Biochemist: The target is a DUF2188 domain-containing protein from Alphaproteobacteria: MARALHIVINSMDRWWVDFEGRATGPFETIQQAAVEAQAIARVTARETGRIAEVLAPDASGKYWVVWTSARDGAPKALEFLTGQAA

The starting minibinder is: MKKIKVKKSEDGNSAYITDEDINGVLGGVKKGYASLRKISEKGIPIYEVNVLLKENPDDEDDYSFKSFRFEIEEKDPVKAFRKALEKVEKKL

Predicted structure:
Amino acid sequence: MARALHIVINSMDRWWVDFEGRATGPFETIQQAAVEAQAIARVTARETGRIAEVLAPDASGKYWVVWTSARDGAPKALEFLTGQAA
Amino acid sequence: MKKIKVKKSEDGNSAYITDEDINGVLGGVKKGYASLRKISEKGIPIYEVNVLLKENPDDEDDYSFKSFRFEIEEKDPVKAFRKALEKVEKKL
Repeated sequence: MARALHIVINSMDRWWVDFEGRATGPFETIQQAAVEAQAIARVTARETGRIAEVLAPDASGKYWVVWTSARDGAPKALEFLTGQAA
Repeated sequence: MKKIKVKKSEDGNSAYITDEDINGVLGGVKKGYASLRKISEKGIPIYEVNVLLKENPDDEDDYSFKSFRFEIEEKDPVKAFRKALEKVEKKL
């Protein structure tokens, strides 16, 4: 069963949550989008039985799984998303 | 040429593909996600295509993804995805 990926993306200078073609947003901050993505991903996992994940970019643009239903949802801290790398 | 099975949104402004279709173009055992979104429609559409590939697909404990973003002028979103994946292939 394929994992359900919920992607936090910046598009047209706004933050969105993309899930299988469905875009939720806009949000002013990546943190707001990530919180909503987690809420959506929890619902996806419950309704479909799939492992649901939230993916978000760090300051360099690299993407990470920041929440997974497989661990019952302690999201990785969003510090990857708080700004410029040192 | 492997066909890409694109899953489009109801409004037609976005679409996505997953592992099977990505592997059909890139080959091997890639795991990832690609989506596109129309960002301009003056004349020929411009699609923003995001491709996320798991960096270590054999390692279920690796949670990192490479990210590629392209803006592609193309009428057909299937062709836009293929062009984006061909660009990714050249970067691999």

All structures and binding effects here are computed predictions, not measurements.

How do you rate arginine in place of the binder's Ser67?

Structural biologist: Neutral, by prediction. On strand 4, Ser67 rests against target Tyr63. Arginine keeps that contact, reaches target Ile9 and hydrogen-bonds to the target's Asn10 backbone. Binder Arg69 loses its own bond there, so the effects may cancel. The starting design remains the incumbent, our best so far.

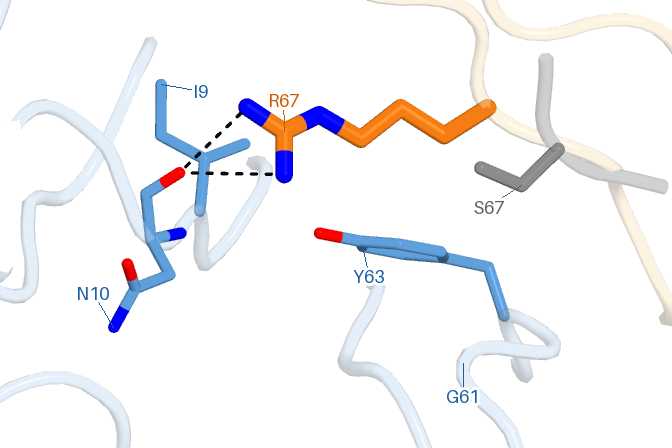
Arginine (orange) in place of Ser67 (gray), with target Ile9, Asn10 and Tyr63 (blue). Only one of the repeated predictions is pictured each time, with dashes for its possible hydrogen bonds; a bond that most other predictions lack is treated as absent in the text.

Biochemist: What happens with glutamine in place of Ser64?

Structural biologist: Predicted binding is roughly unchanged. Both strand 4 side chains touch target Trp64, and glutamine adds packing and a hydrogen bond with target Lys62. That bond may merely replace bonds to water. Serine stays.

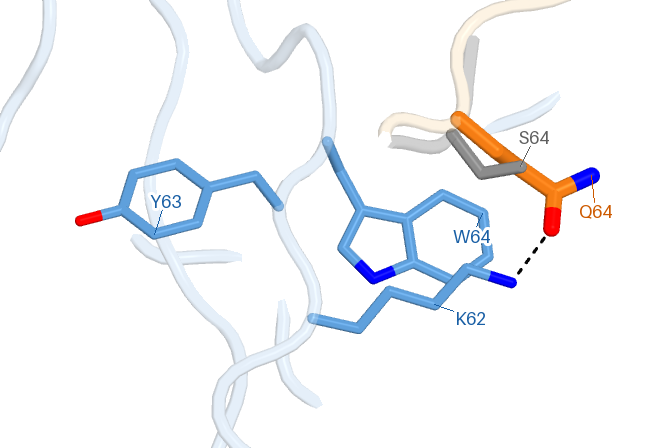
Glutamine in place of Ser64, with target Lys62 and Trp64.

Biochemist: Would alanine in place of Arg37, plus leucine in place of Phe65, hurt the binder's grip?

Structural biologist: Yes, it is predicted to weaken. Arg37, on strand 2, only grazes target Ser11, Met12 and Trp16, while Phe65, on strand 4, lies against target Leu55 and Tyr63. This design has no reliable bound structure, and I can't apportion the loss. Neither substitution is kept.

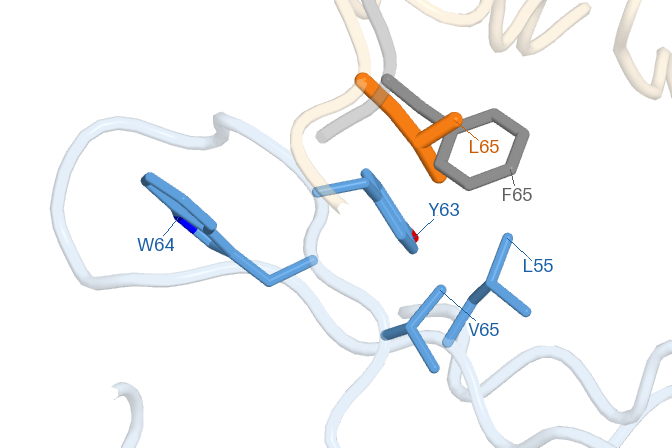
Leucine in place of Phe65, with target Leu55 and Tyr63.

Biochemist: Rate phenylalanine in place of Tyr33, together with aspartate in place of Asn56.

Structural biologist: Harmful, the prediction says. On strand 2, Tyr33 hydrogen-bonds to target Asp18 and the target's Glu20 backbone. Phenylalanine retains only the packing against target Leu5 and Ile7. Loop position 56 makes no lasting contact either way, so I suspect the missing hydroxyl, though this pair can't establish that.

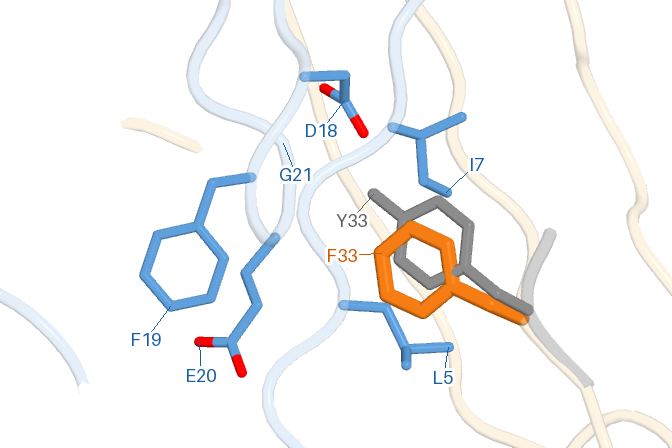
Phenylalanine in place of Tyr33, with target Leu5, Ile7, Asp18 and Glu20.

Biochemist: What if we go with tryptophan in place of Tyr33?

Structural biologist: Modelled binding gets weaker. The larger ring still covers target Leu5, Ile7 and Asp18, but tyrosine's hydrogen bonds are gone. Aromatic packing apparently can't make up for them.

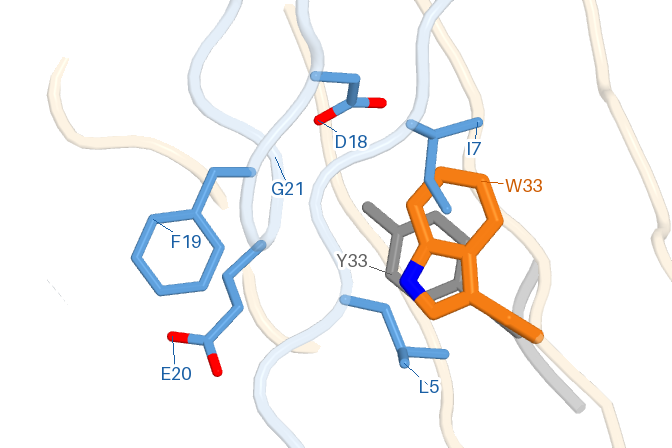
Tryptophan in place of Tyr33, with target Leu5, Ile7 and Asp18.

Biochemist: Would phenylalanine in place of Tyr33 hurt on its own?

Structural biologist: Yes, weaker binding is expected. The ring still meets target Leu5 and Ile7 but lets go of Asp18 and Glu20. Only the hydroxyl is removed, which points to its hydrogen bonds as the reason. Tyrosine stays.

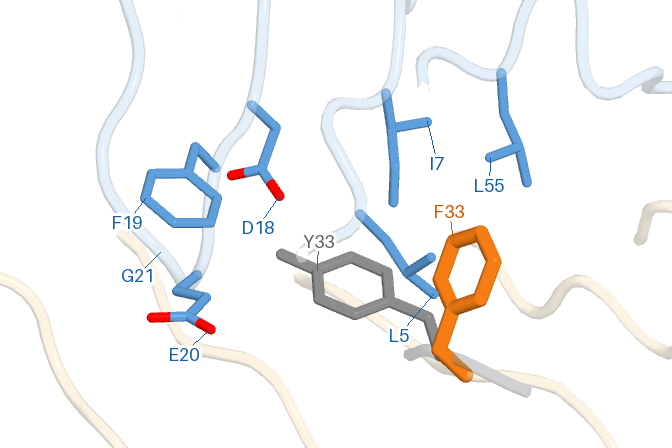
Phenylalanine in place of Tyr33, with target Leu5, Ile7, Asp18 and Glu20.

Biochemist: How would you rate lysine in place of Tyr16?

Structural biologist: Harmful, as computed. Tyr16, on strand 1, leans on target Glu20. Lysine could in principle pair with that acid, but this design can't be placed on the target with confidence, so the cause is uncertain.

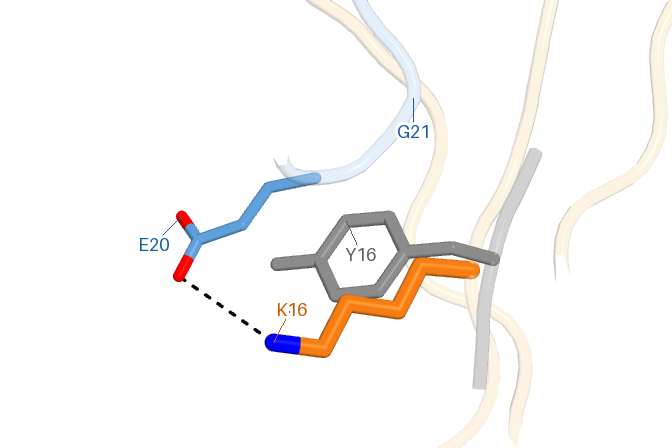
Lysine in place of Tyr16, with target Glu20 and Gly21.

Biochemist: What does proline in place of Leu26 do?

Structural biologist: Predicted binding weakens. Neither loop residue steadily touches the target. Elsewhere, binder Tyr16 gains a hydrogen bond to target Glu20, but binder Tyr33 stops packing against target Asp18, and binder Arg69 releases target Asn10. Proline restricts the backbone, so it may act by reshaping the loop.

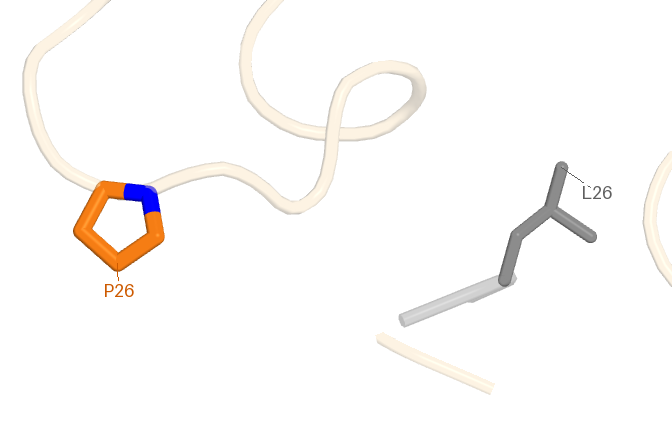
Proline in place of Leu26, with the old binder overlaid on the new pose and no target residue close enough to draw.

Biochemist: Would leucine in place of Phe65, alone, loosen the grip?

Structural biologist: Yes, in the prediction. Leucine keeps the packing against target Leu55 and Tyr63 and the backbone bond to the latter, and also touches target Trp64. The binder's own Tyr63 gains a hydrogen bond to target Arg71, but its Tyr33 and Arg69 lose theirs to the target backbone. The flat aromatic ring may seat the binder better. The starting design is still the incumbent.

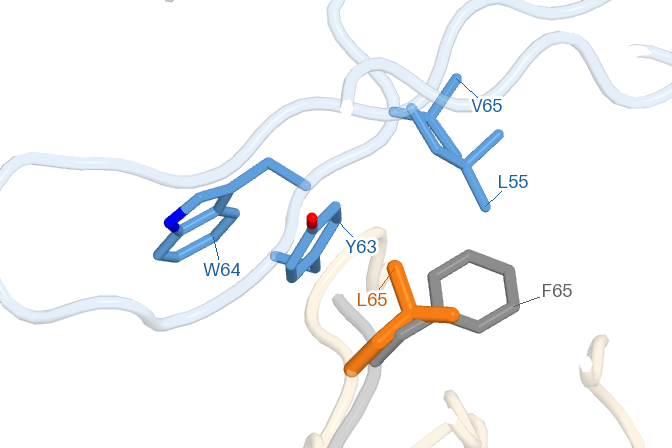
Leucine in place of Phe65, with target Leu55, Tyr63 and Trp64.

Biochemist: Rate lysine in place of Arg69.

Structural biologist: Beneficial, by prediction, making this the new incumbent. Both strand 4 residues are positive and hydrogen-bond to the backbone of target Asn10, so the contacts don't explain the gain.

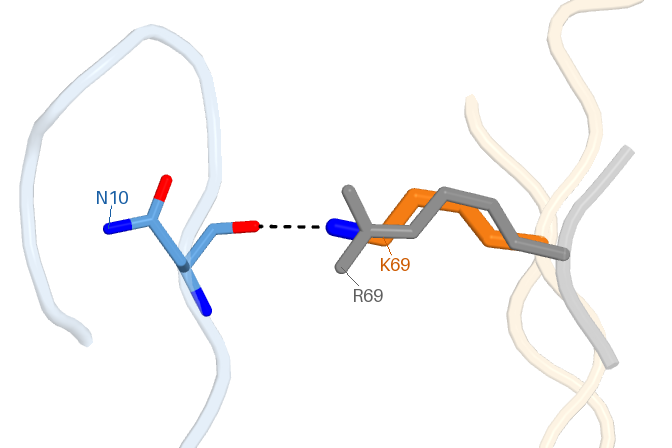
Lysine in place of Arg69, with target Asn10.

Biochemist: From there, what happens with leucine in place of Arg37?

Structural biologist: Computed binding gets weaker. In the incumbent, Arg37 lies against target Trp16, whereas leucine only brushes target Ser11, Met12 and Ala23. Binder Tyr33 also gains contact with target Leu5 but loses its Glu20 packing and Gly21 backbone bond. Arginine's reach and charge may both matter, and it stays.

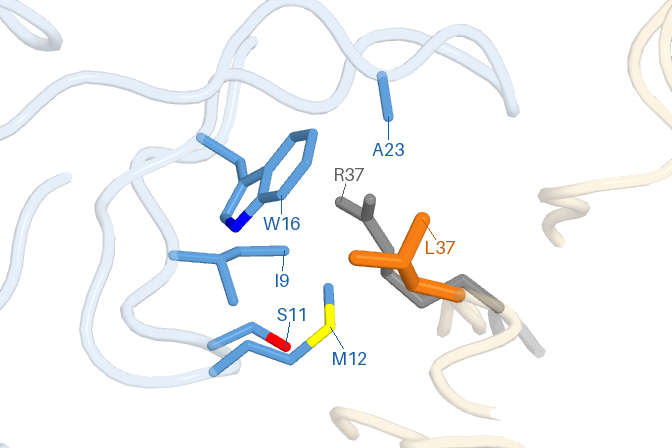
Leucine in place of Arg37, with target Ser11, Met12, Trp16 and Ala23.

Biochemist: Would arginine in place of Lys31 hurt?

Structural biologist: No, it is predicted to improve binding. The loop lysine has no steady partner, but arginine forms a salt bridge with target Glu53 and packs against target Arg3. Those gains seem to outweigh having like charges close together. Arg31 joins Lys69 in the incumbent.

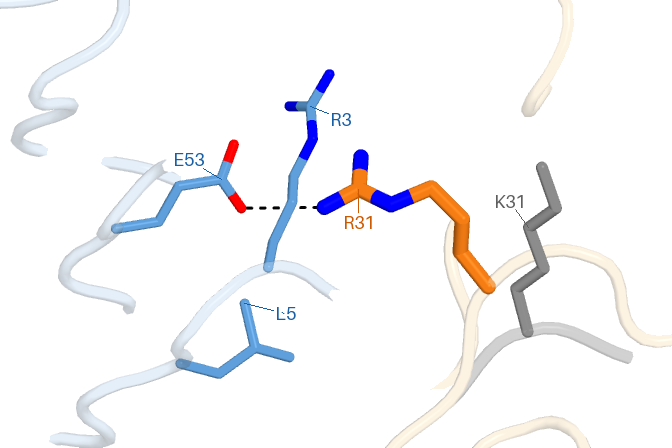
Arginine in place of Lys31, with target Arg3 and Glu53.

Biochemist: How do you rate alanine in place of that Arg31?

Structural biologist: Harmful, as modelled. Alanine is short and uncharged, and loses the contacts with target Glu53 and Arg3. That supports the idea that they account for arginine's advantage.

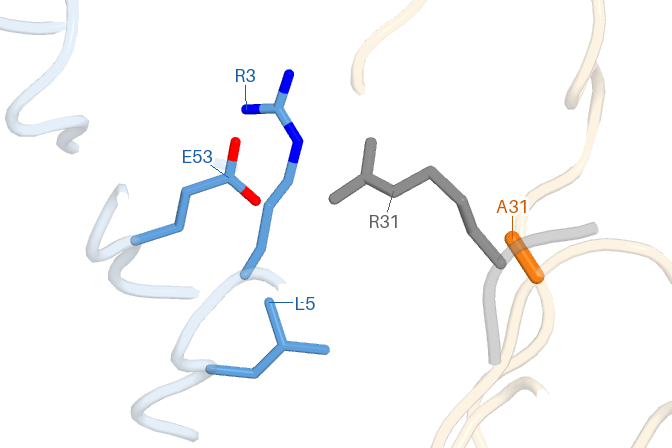
Alanine in place of Arg31, with target Arg3 and Glu53.

Biochemist: What happens with valine in place of Ser35?

Structural biologist: Predicted binding improves. This strand 2 position trades a hydrogen bond with target Asp18 for packing against it. Binder Asn50 now touches target Ile9, and binder Ser67 bonds to the target's Gly61 backbone. Valine favors strands and may steady this one. It is carried forward.

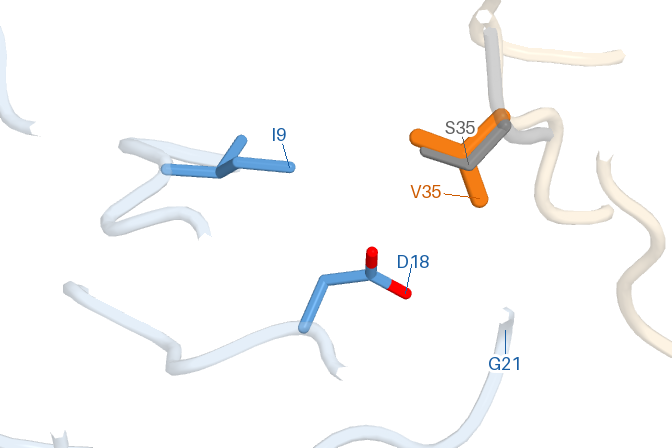
Valine in place of Ser35, with target Ile9 and Asp18.

Biochemist: Would leucine in place of Ile4, with threonine in place of Asp21, weaken the grip?

Structural biologist: No, the computed grip improves, and both enter the incumbent. Neither loop position holds a target contact, before or after. However, binder Glu20 now meets target Ala2, while binder Tyr33 adds packing against the target's Glu20 and a bond to its Gly21 backbone. The effect looks indirect, and I can't credit either substitution alone.

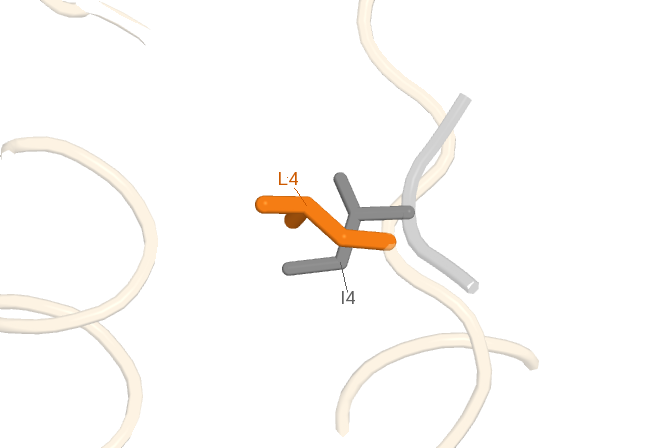
Leucine in place of Ile4, with no target residue near enough to draw.

Biochemist: Rate threonine in place of Arg31, combined with lysine in place of Asn50.

Structural biologist: Very harmful, the prediction says. Threonine gives up target Glu53 and Arg3. On strand 3, lysine keeps asparagine's contact with target Ile9 and adds target Tyr63, but binder Glu20 and Tyr33 lose the contacts they have just gained. Losing Arg31 probably contributes, given the alanine design, though lysine's share is unknown. Neither is kept.

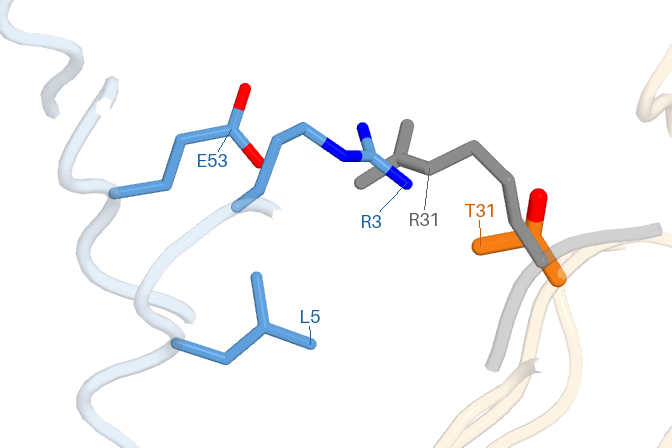
Threonine in place of Arg31, with target Arg3 and Glu53.

Biochemist: What happens to this incumbent with phenylalanine in place of Tyr33?

Structural biologist: Predicted binding gets far weaker. The ring touches target Leu5, Ile7 and now Leu55, but loses the hydrogen bonds to target Asp18 and the Glu20 and Gly21 backbone. Binder Arg37 also loses its salt bridge to target Asp18 and its bond to target Gly21. The hydroxyl seems to organize a wider polar network here, which could explain the heavier penalty.

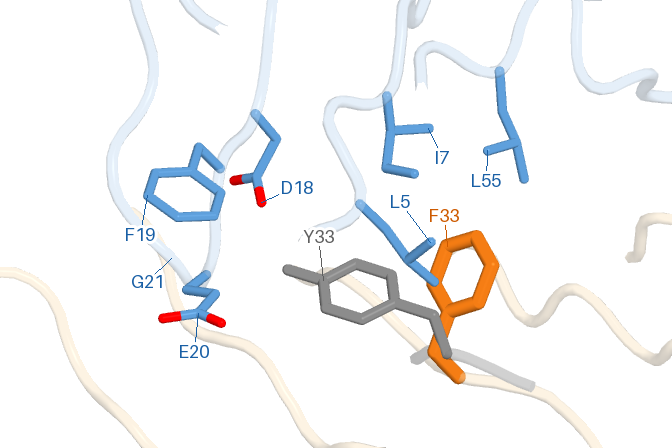
Phenylalanine in place of Tyr33, with target Leu5, Ile7, Asp18, Glu20, Gly21 and Leu55.

Biochemist: Which design is best overall?

Structural biologist: The incumbent carrying Leu4, Thr21, Arg31, Val35 and Lys69. It is predicted to bind far better than the start, with a confidently modelled interface: MKKLKVKKSEDGNSAYITDETINGVLGGVKRGYAVLRKISEKGIPIYEVNVLLKENPDDEDDYSFKSFKFEIEEKDPVKAFRKALEKVEKKL

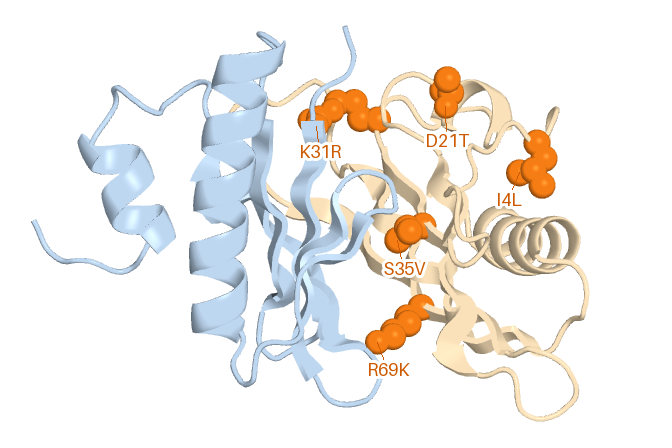
The final complex, with the target pale blue, the binder pale orange and the side chains that differ from the start as orange spheres.

Biochemist: So what does this target want from a binder?

Structural biologist: The predictions favor tyrosine at binder position 33, with its ring against target Leu5 and Ile7 and its hydroxyl bonded to target Asp18 and the nearby backbone. Along the same strand, they prefer valine to serine at 35, and arginine to leucine at 37, where it can pair with that same aspartate. Arginine at 31 engages target Glu53, as lysine and alanine do not.

On strand 4, they favor aromatic Phe65 against target Leu55 and Tyr63, alongside backbone pairing between the chains, and lysine over arginine at 69. On strand 1, they prefer tyrosine to lysine at 16. Binder Leu4 and Thr21 are supported only as a pair.

They argue against removing the hydroxyl at 33, shortening the arginines at 31 and 37, or putting proline at 26. Longer polar side chains at 64 and 67 add local contacts but bring no predicted gain in binding.